The starting design is a 90-residue helical minibinder that lays its long fourth helix across BPTI/Kunitz domain-containing protein 3 from Pinctada maxima.

Target sequence: QFDPSKWFMGSNLGGLQGFGVLPARCLNYLEAGYSRGNRLPSHRFFFNSTSGNCEQFVYYGRGGNRNNFRDVFKCMKSCGCKQQRNGGVPCNPPSQPVVRYYYDTFTKLCNTFQHTGCGGNSNHFKDWNDCFFTCGNGFET

Starting binder: MTEEELEELLRSMHKTDDPIEAEQAARARQIGMELLRRTGNADGVIRAARELRRRSRDEDEREIYDIAEDNFDFYKSYDAFRRHLERRRQ

Folding the sequences together gives this model.
């Protein structure tokens, strides 16, 4: 799954898919856990590395792994925000590219980039405030 | 932000039908506020909650500490965002 040639060829050009340094917890497979005692199932989020999105699942209350978040905010901050930006795929029907925001883990700032409007991953926002609120480190600016 | 405003924010964050999870969230809010008084800031709460979780052998206690950490991760971002908006208005 890991392709080291992308590292050594130095290509972030043309795409941001599938290659980046995410925390190990974000790469765990989905584990719904098990029921024990009087726990009720609850809704949780996990980072789906295939889709690049934080997605909801039913968690049975015990076990599982660290790729398990109580809300989408924590999942985004731990995983989604740390993806390399992805400019999307061509829309059908075609549409003009739009300007969106992404969180840059190197600079720790939200910056603009061109996006097709279709596809991509969850490190992409319509405005700066959403990016800053979701991905920012919470320090004064 | 006052402690009262913070407690209201944290209460709004988790909606659950599971009474056990609701009780854990309430305990997490209480522990988080106590840690805030001791450490003085959100980063201190987050660090302390992580340490408490690491040392705990009880899965239920670890869950409470995870919630406390999550609460203050959210608060940290919320507070920074509020200050950012205040700065832009001036």
């Amino acid at each position: 799954q890991f392709d080291p040639s992308k590292w050594f060829m130095g290509s972030n050009l043309g795409g941001l898919q599938g290659f980046g340094v995410l925390p190990a917890r974000c790469l765990n497979y989905l584990e719904a856990g098990y029921s024990r005692g009087n726990r009720l199932p609850s809704h949780r989020f996990f980072f789906n590395s295939t889709s690049g999105n934080c997605e909801q699942f039913v968690y049975y209350g015990r076990g599982g792994n660290r790729n398990n978040f109580r809300d989408v905010f924590k999942c985004m901050k731990s995983c989604g925000c740390k993806q390399q930006r992805n400019g999307g795929v061509p829309c059908n029907p075609p549409s003009q590219p739009v300007v969106r925001y992404y969180y840059d883990t190197f600079t720790k700032l939200c910056n603009t980039f061109q996006h097709t409007g279709c596809g991509g991953n969850s490190n992409h926002f319509k405005d700066w405030n959403d990016c800053f609120f979701t991905c920012g480190n919470g320090f004064e600016t | 932000m006052t402690e009262e405003e913070l407690e209201e924010l944290l209460r709004s964050m988790h909606k659950t039908d599971d009474p056990i999870e609701a009780e854990q969230a309430a305990r997490a809010r209480q522990i988080g506020m106590e840690l805030l008084r001791r450490t003085g800031n959100a980063d201190g709460v987050i660090r302390a909650a992580r340490e408490l979780r690491r040392r705990s052998r009880d899965e239920d206690e670890r869950e409470i500490y995870d919630i406390a950490e999550d609460n203050f991760d959210f608060y940290k971002s919320y507070d920074a965002f509020r200050r950012h908006l205040e700065r832009r208005r001036q």

All structures and shifts in binding described here are computed, and none has been checked by measurement.

The first half of helix 4 is acidic and faces a basic surface. Binder Asp60 pairs with target Arg62, Glu63 with target Arg44 and Arg70, and Asp66 with target Arg66, while binder Glu69, Asp70 and Asp73 gather around target Lys74. Farther along, binder Phe74, Ser77, Tyr78, Phe81 and His84 cover an aromatic patch formed by target Phe73, Trp128, Phe132 and Phe133. Near the start of helix 2, binder Asp18 and Ile20 meet the target loop around Arg39.

The predicted effect of H14Y on binding, judged against the starting design, is a reduction. In helix 1, histidine and tyrosine both rest against target Arg70, but the variant loses the salt bridges from binder Asp66 and Glu69 to target Arg66 and Lys74. The larger ring may nudge the acidic helix away from its partners. The starting design remains the current lead.

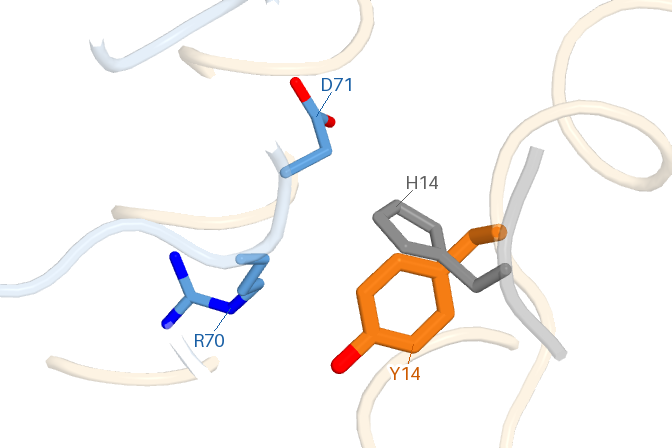
H14Y beside target Arg70 and Asp71, with the old side chain in gray, the new one in orange and target residues in blue. Only one of the repeated predictions is pictured each time, with dashes for its possible hydrogen bonds; the text follows the consensus of the predictions, so the two can differ.

For Q24N, A25R, S77A and F81L together, predicted binding improves relative to the current lead. In helix 4, Ala77 gives up the serine's hydrogen bond to target Lys77 and touches target Phe133 as well as Phe73. Leu81 keeps the phenylalanine's contacts with target Asn129, Phe132 and Phe133, and binder Ala80 now reaches Phe132. The helix 2 positions, 24 and 25, make little or no contact. Smaller nonpolar side chains may let helix 4 settle onto the aromatic patch, although no swap is isolated. All four are carried forward.

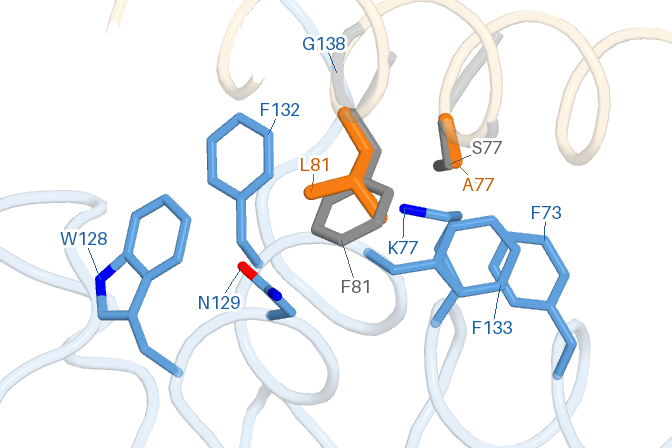
F81L and S77A among target residues including Phe73, Lys77, Asn129, Phe132 and Phe133.

I20S, E63H and D70Y, when placed in the current lead, shift modelled binding very unfavorably. Binder Ile20 had leaned on target Asn38 and Arg39, Glu63 had paired with target Arg39, Arg44 and Arg70, and Asp70 with target Arg70 and Lys74. The variant cannot be placed reliably, so its new contacts are unknown. Removing two carboxylates from so basic a surface is a plausible cause, and the swaps are dropped.

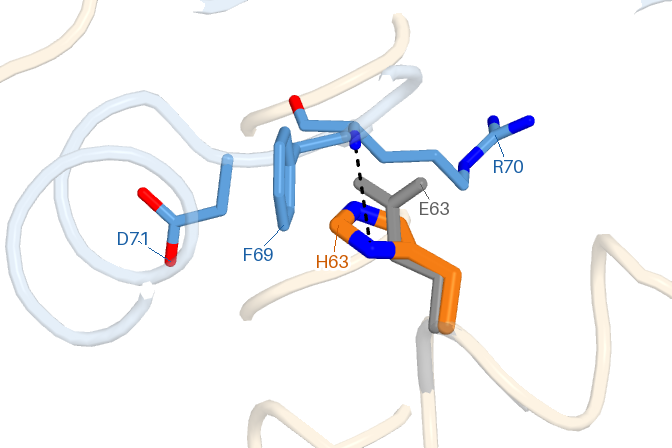
E63H near target Phe69, Arg70 and Asp71, with the old binder laid onto the new pose.

With R53Q, E63Q, D73F and R87Y applied, binding is expected to be greatly reduced, and no dependable arrangement emerges. Replacing binder Arg53 removes a positive charge near target Arg66, but the set also removes the charges of binder Glu63, among the target's arginines, and Asp73, beside target Lys74. Binder Arg87 had touched target Phe139. Lost acidity is again a reasonable suspect, and the current lead stands.

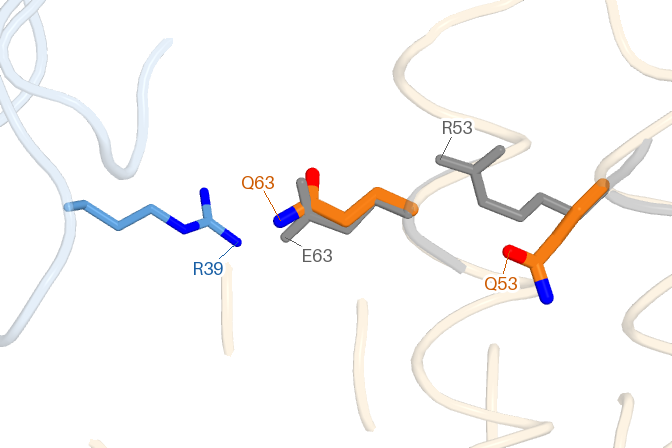
E63Q and R53Q with target Arg39, the old binder superimposed on the new pose.

The computed effect of I20L, R53D, E69Y and A80Y is a large reduction in binding. Binder Glu69 had formed a salt bridge with target Lys74, and Ala80 had lain against target Phe132, where a tyrosine may not fit. The contacts of binder Ile20 with the target's Arg39 loop and of Arg53 with target Arg66 are also at stake. Without a trustworthy pose these causes cannot be separated, and none of the swaps is kept.

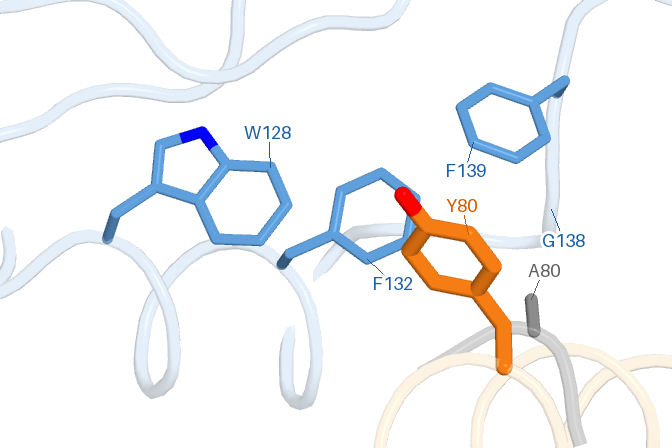
A80Y beside target Trp128, Phe132, Gly138 and Phe139.

For D60E, A80L and H84I, predicted binding deteriorates sharply, and the binder's placement becomes uncertain. These swaps affect both ends of helix 4, where Asp60 had paired with target Arg62, Ala80 had met target Phe132, and His84 had lain on target Trp128 and Phe132. Like the previous variant, this one enlarges position 80, which hints at limited room there. It is set aside.

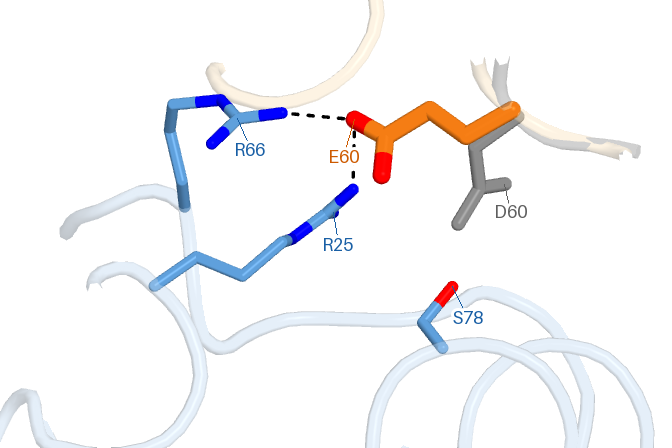
D60E with target Arg25, Arg66 and Ser78, the old binder overlaid on the new pose.

D60V, D70E and D73E, introduced into the current lead, move computed binding far in the unfavorable direction and leave the pose unresolved. Valine cannot replace the salt bridge from binder Asp60 to target Arg62. The other swaps keep their charge but lengthen side chains that already reached target Lys74. Reach may therefore matter as well as charge, though the valine alone could be responsible. The lead is unchanged.

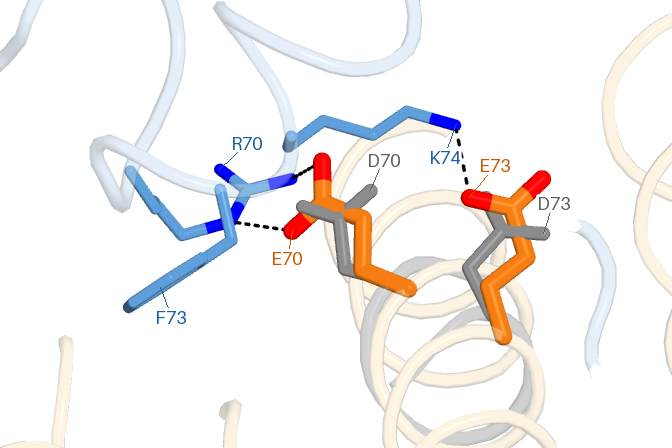
D70E and D73E beside target Arg70, Phe73 and Lys74.

With R53N, Y78I and L85Y applied, binding is predicted to stay about the same. Asn53 no longer holds a like charge beside target Arg66, Ile78 sits against target Phe133 where the tyrosine only grazed it, and Tyr85 turns a marginal contact with target Asn129 into a hydrogen bond. Meanwhile binder Glu63 loses its salt bridge to target Arg70, and Leu81 lifts off target Asn129 and Phe133. Gains and losses appear to cancel, and the variant is not adopted.

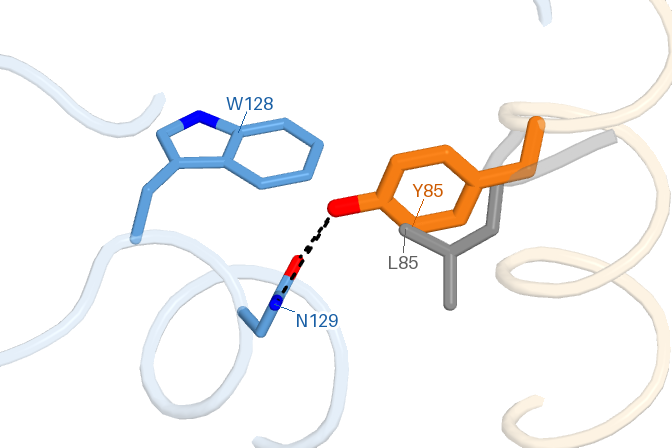
L85Y beside target Trp128 and Asn129.

The modelled effect of L36K, R54A and N71L on binding, judged against the current lead, is an improvement. These positions lie in helices 2, 3 and 4, and none touches the target consistently before or after. Elsewhere, binder Asp18 gains a hydrogen bond to the backbone of target Leu40, and Pro19 settles against that leucine, while binder Asp66 loses its pairing with target Arg66. An adjustment within the helical bundle is possible, but direct contacts do not explain the gain. All three swaps enter the lead.

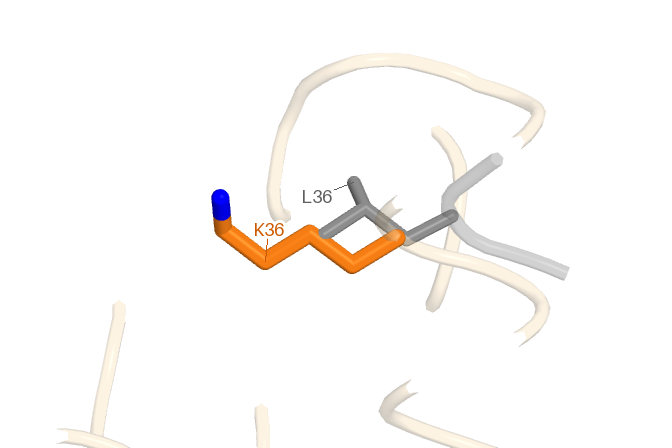
L36K, with no target residue near enough to be drawn.

For D17I, I67K, R83I and H84Y, expected binding falls steeply, with no reliable pose. Binder Ile67 had rested on target Arg70, so a lysine there would probably bring like charges together. Binder His84 had contacted target Trp128, whereas Asp17 only brushed target Leu40 and Arg83 had no lasting partner. Repulsion is one possible reading of a mixed set, which is discarded.

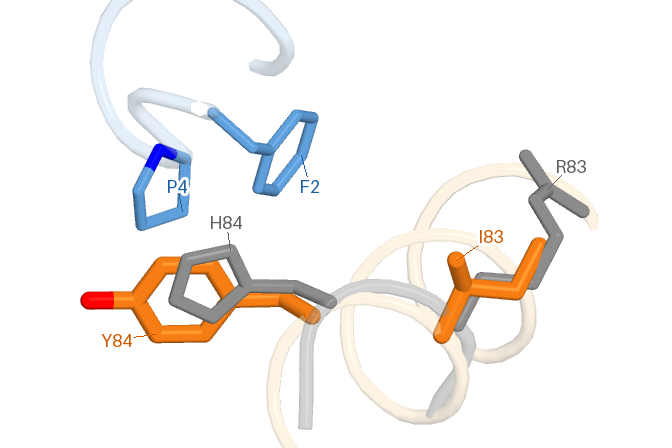
H84Y and R83I with target Phe2 and Pro4, the old binder laid onto the new pose.

N41D, when placed in the current lead, leaves predicted binding about where it was. Neither side chain at this binder loop position engages the target, and small gains and losses occur elsewhere. Extra negative charge seems to offer little when it has no basic partner within reach. The lead keeps Asn41.

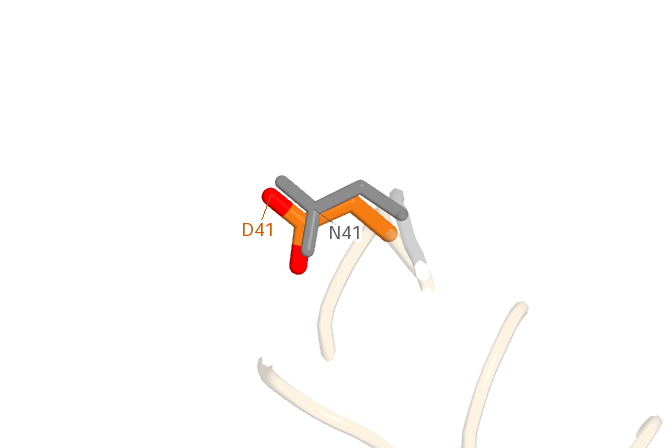
N41D, with no target residue close enough to show.

With H14Y applied, now to the updated lead, computed binding is reduced. The histidine had only skimmed target Arg70, whereas the tyrosine lies against target Phe8, Arg70 and Asp71, and new salt bridges appear elsewhere. However, binder Asp18 and Pro19 lose their recently gained contacts with target Arg39 and Leu40. In both backgrounds, tyrosine here seems to cost interactions elsewhere that outweigh its own. His14 stays.

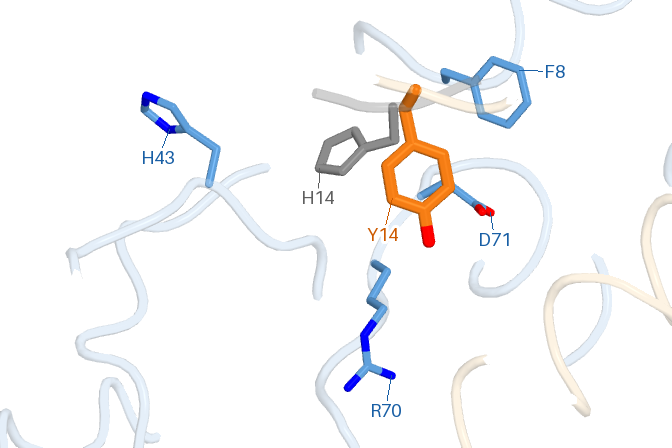
H14Y among target Phe8, His43, Arg70 and Asp71.

The predicted effect of A26S, E59P and D66E is a severe loss of binding, and the docking is no longer well defined. Binder Glu59, at the start of helix 4, had paired with target Arg62. Proline removes that charge and restricts the backbone, either of which could matter. Binder Ala26 had no steady contact and Asp66 only grazed target Arg66 and Arg70, but their swaps may contribute too. None is retained.

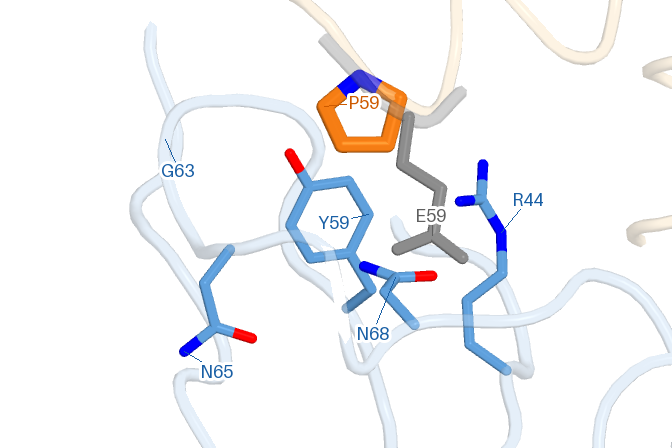
E59P with target residues including Arg44, Tyr59 and Gly63, the old binder superimposed on the new pose.

For A28G, modelled binding improves relative to the current lead. Neither alanine nor glycine at this helix 2 position holds a contact with the target. Yet binder Met13 now meets target Asp71, Arg53 lies against target Arg66, and Glu63 forms a salt bridge with target Arg44. Glycine usually makes a helix less stable, but removing a methyl group here may let the helices sit slightly differently. The gain belongs to this swap, though its mechanism is uncertain, and it is carried forward.

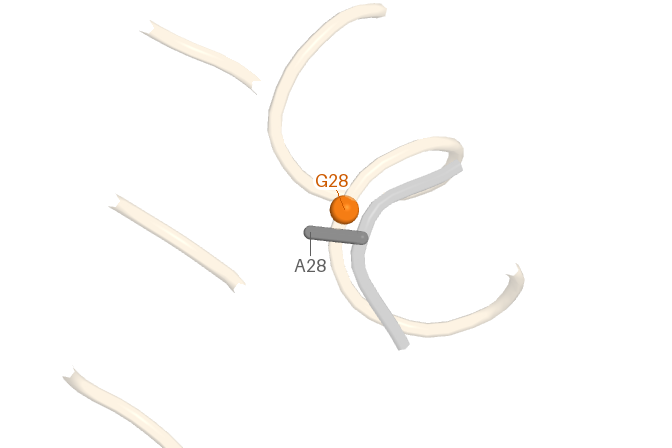
A28G, with no target residue within drawing distance.

D43R, D66F, I67Q and K76L, placed in the current lead, shift expected binding strongly for the worse and yield no credible pose. Binder Asp66 had paired with target Arg66 and Arg70, and Ile67 had given the latter a nonpolar surface. Binder Asp43 and Lys76 had no steady partners. Losing an interface acid while making the binder more positive overall probably suits this basic site poorly. The lead is kept.

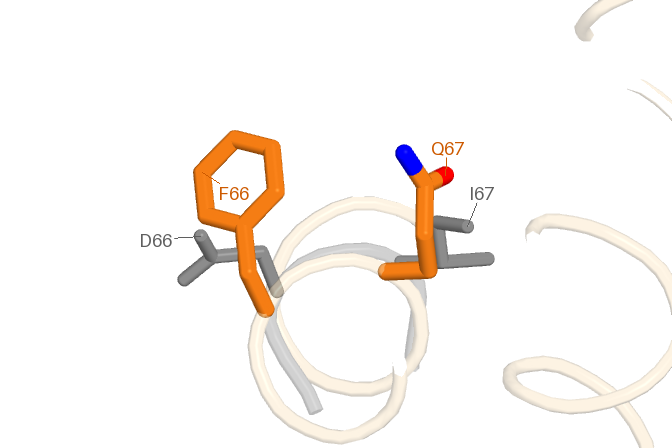
D66F and I67Q, with the old binder overlaid on the new pose and no target residue near enough to draw.

With L9M, E59Q and D60E applied, binding is predicted to be reduced. Gln59 exchanges the salt bridge to target Arg62 for hydrogen bonds to target Tyr59 and the Gly61 backbone, keeping the one to Gly63. Glu60, though still acidic, loses the aspartate's salt bridges to target Arg39 and Arg62. Binder position 9 stays out of contact. Neutral hydrogen bonds apparently do not repay the lost ion pairs, and the variant is not taken up.

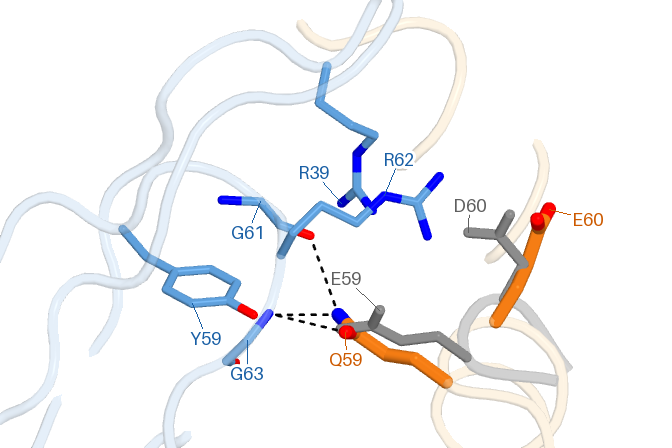
E59Q and D60E beside target Arg39, Tyr59, Gly61, Arg62 and Gly63.

The best design overall carries Q24N, A25R, A28G, L36K, R54A, N71L, S77A and F81L. It is predicted to bind far better than the starting design, and its interface is modelled with confidence.

Final binder: MTEEELEELLRSMHKTDDPIEAENRARGRQIGMELKRRTGNADGVIRAARELRARSRDEDEREIYDIAEDLFDFYKAYDALRRHLERRRQ

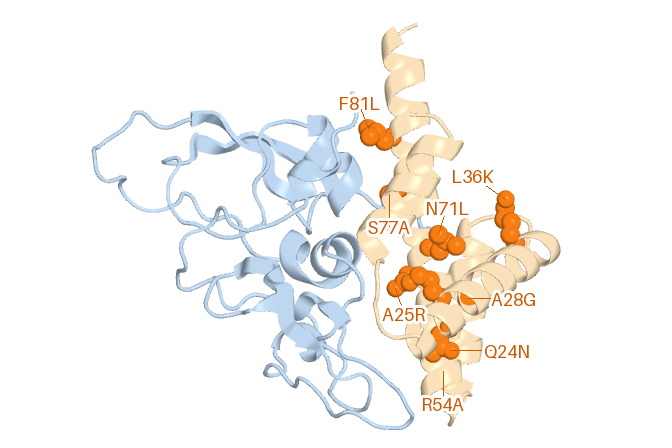
The whole final complex, with the target in pale blue, the binder in pale orange and the side chains that differ from the start as orange spheres.

Against this target, the predictions favor a long helix that is acidic along one stretch and largely nonpolar along the next. Binder Glu59, Asp60, Glu63 and Asp66 supply carboxylates to target Arg39, Arg44, Arg62, Arg66 and Arg70, while binder Glu69, Asp70 and Asp73 surround target Lys74. Nonpolar Ile67 supports target Arg70. The aromatic patch is best served by binder Phe74, small alanines at 77 and 80, Leu81 and His84. Binder Asp18, Pro19 and Ile20 hold the target's Arg39 loop, and swaps away from the interface can improve the fit indirectly.

The predictions disfavor tyrosine at binder position 14. On the less certain evidence of combined swaps, they also disfavor removing the helix 4 acids, lengthening its aspartates, placing a charged or polar side chain at 67, and adding bulk at 80.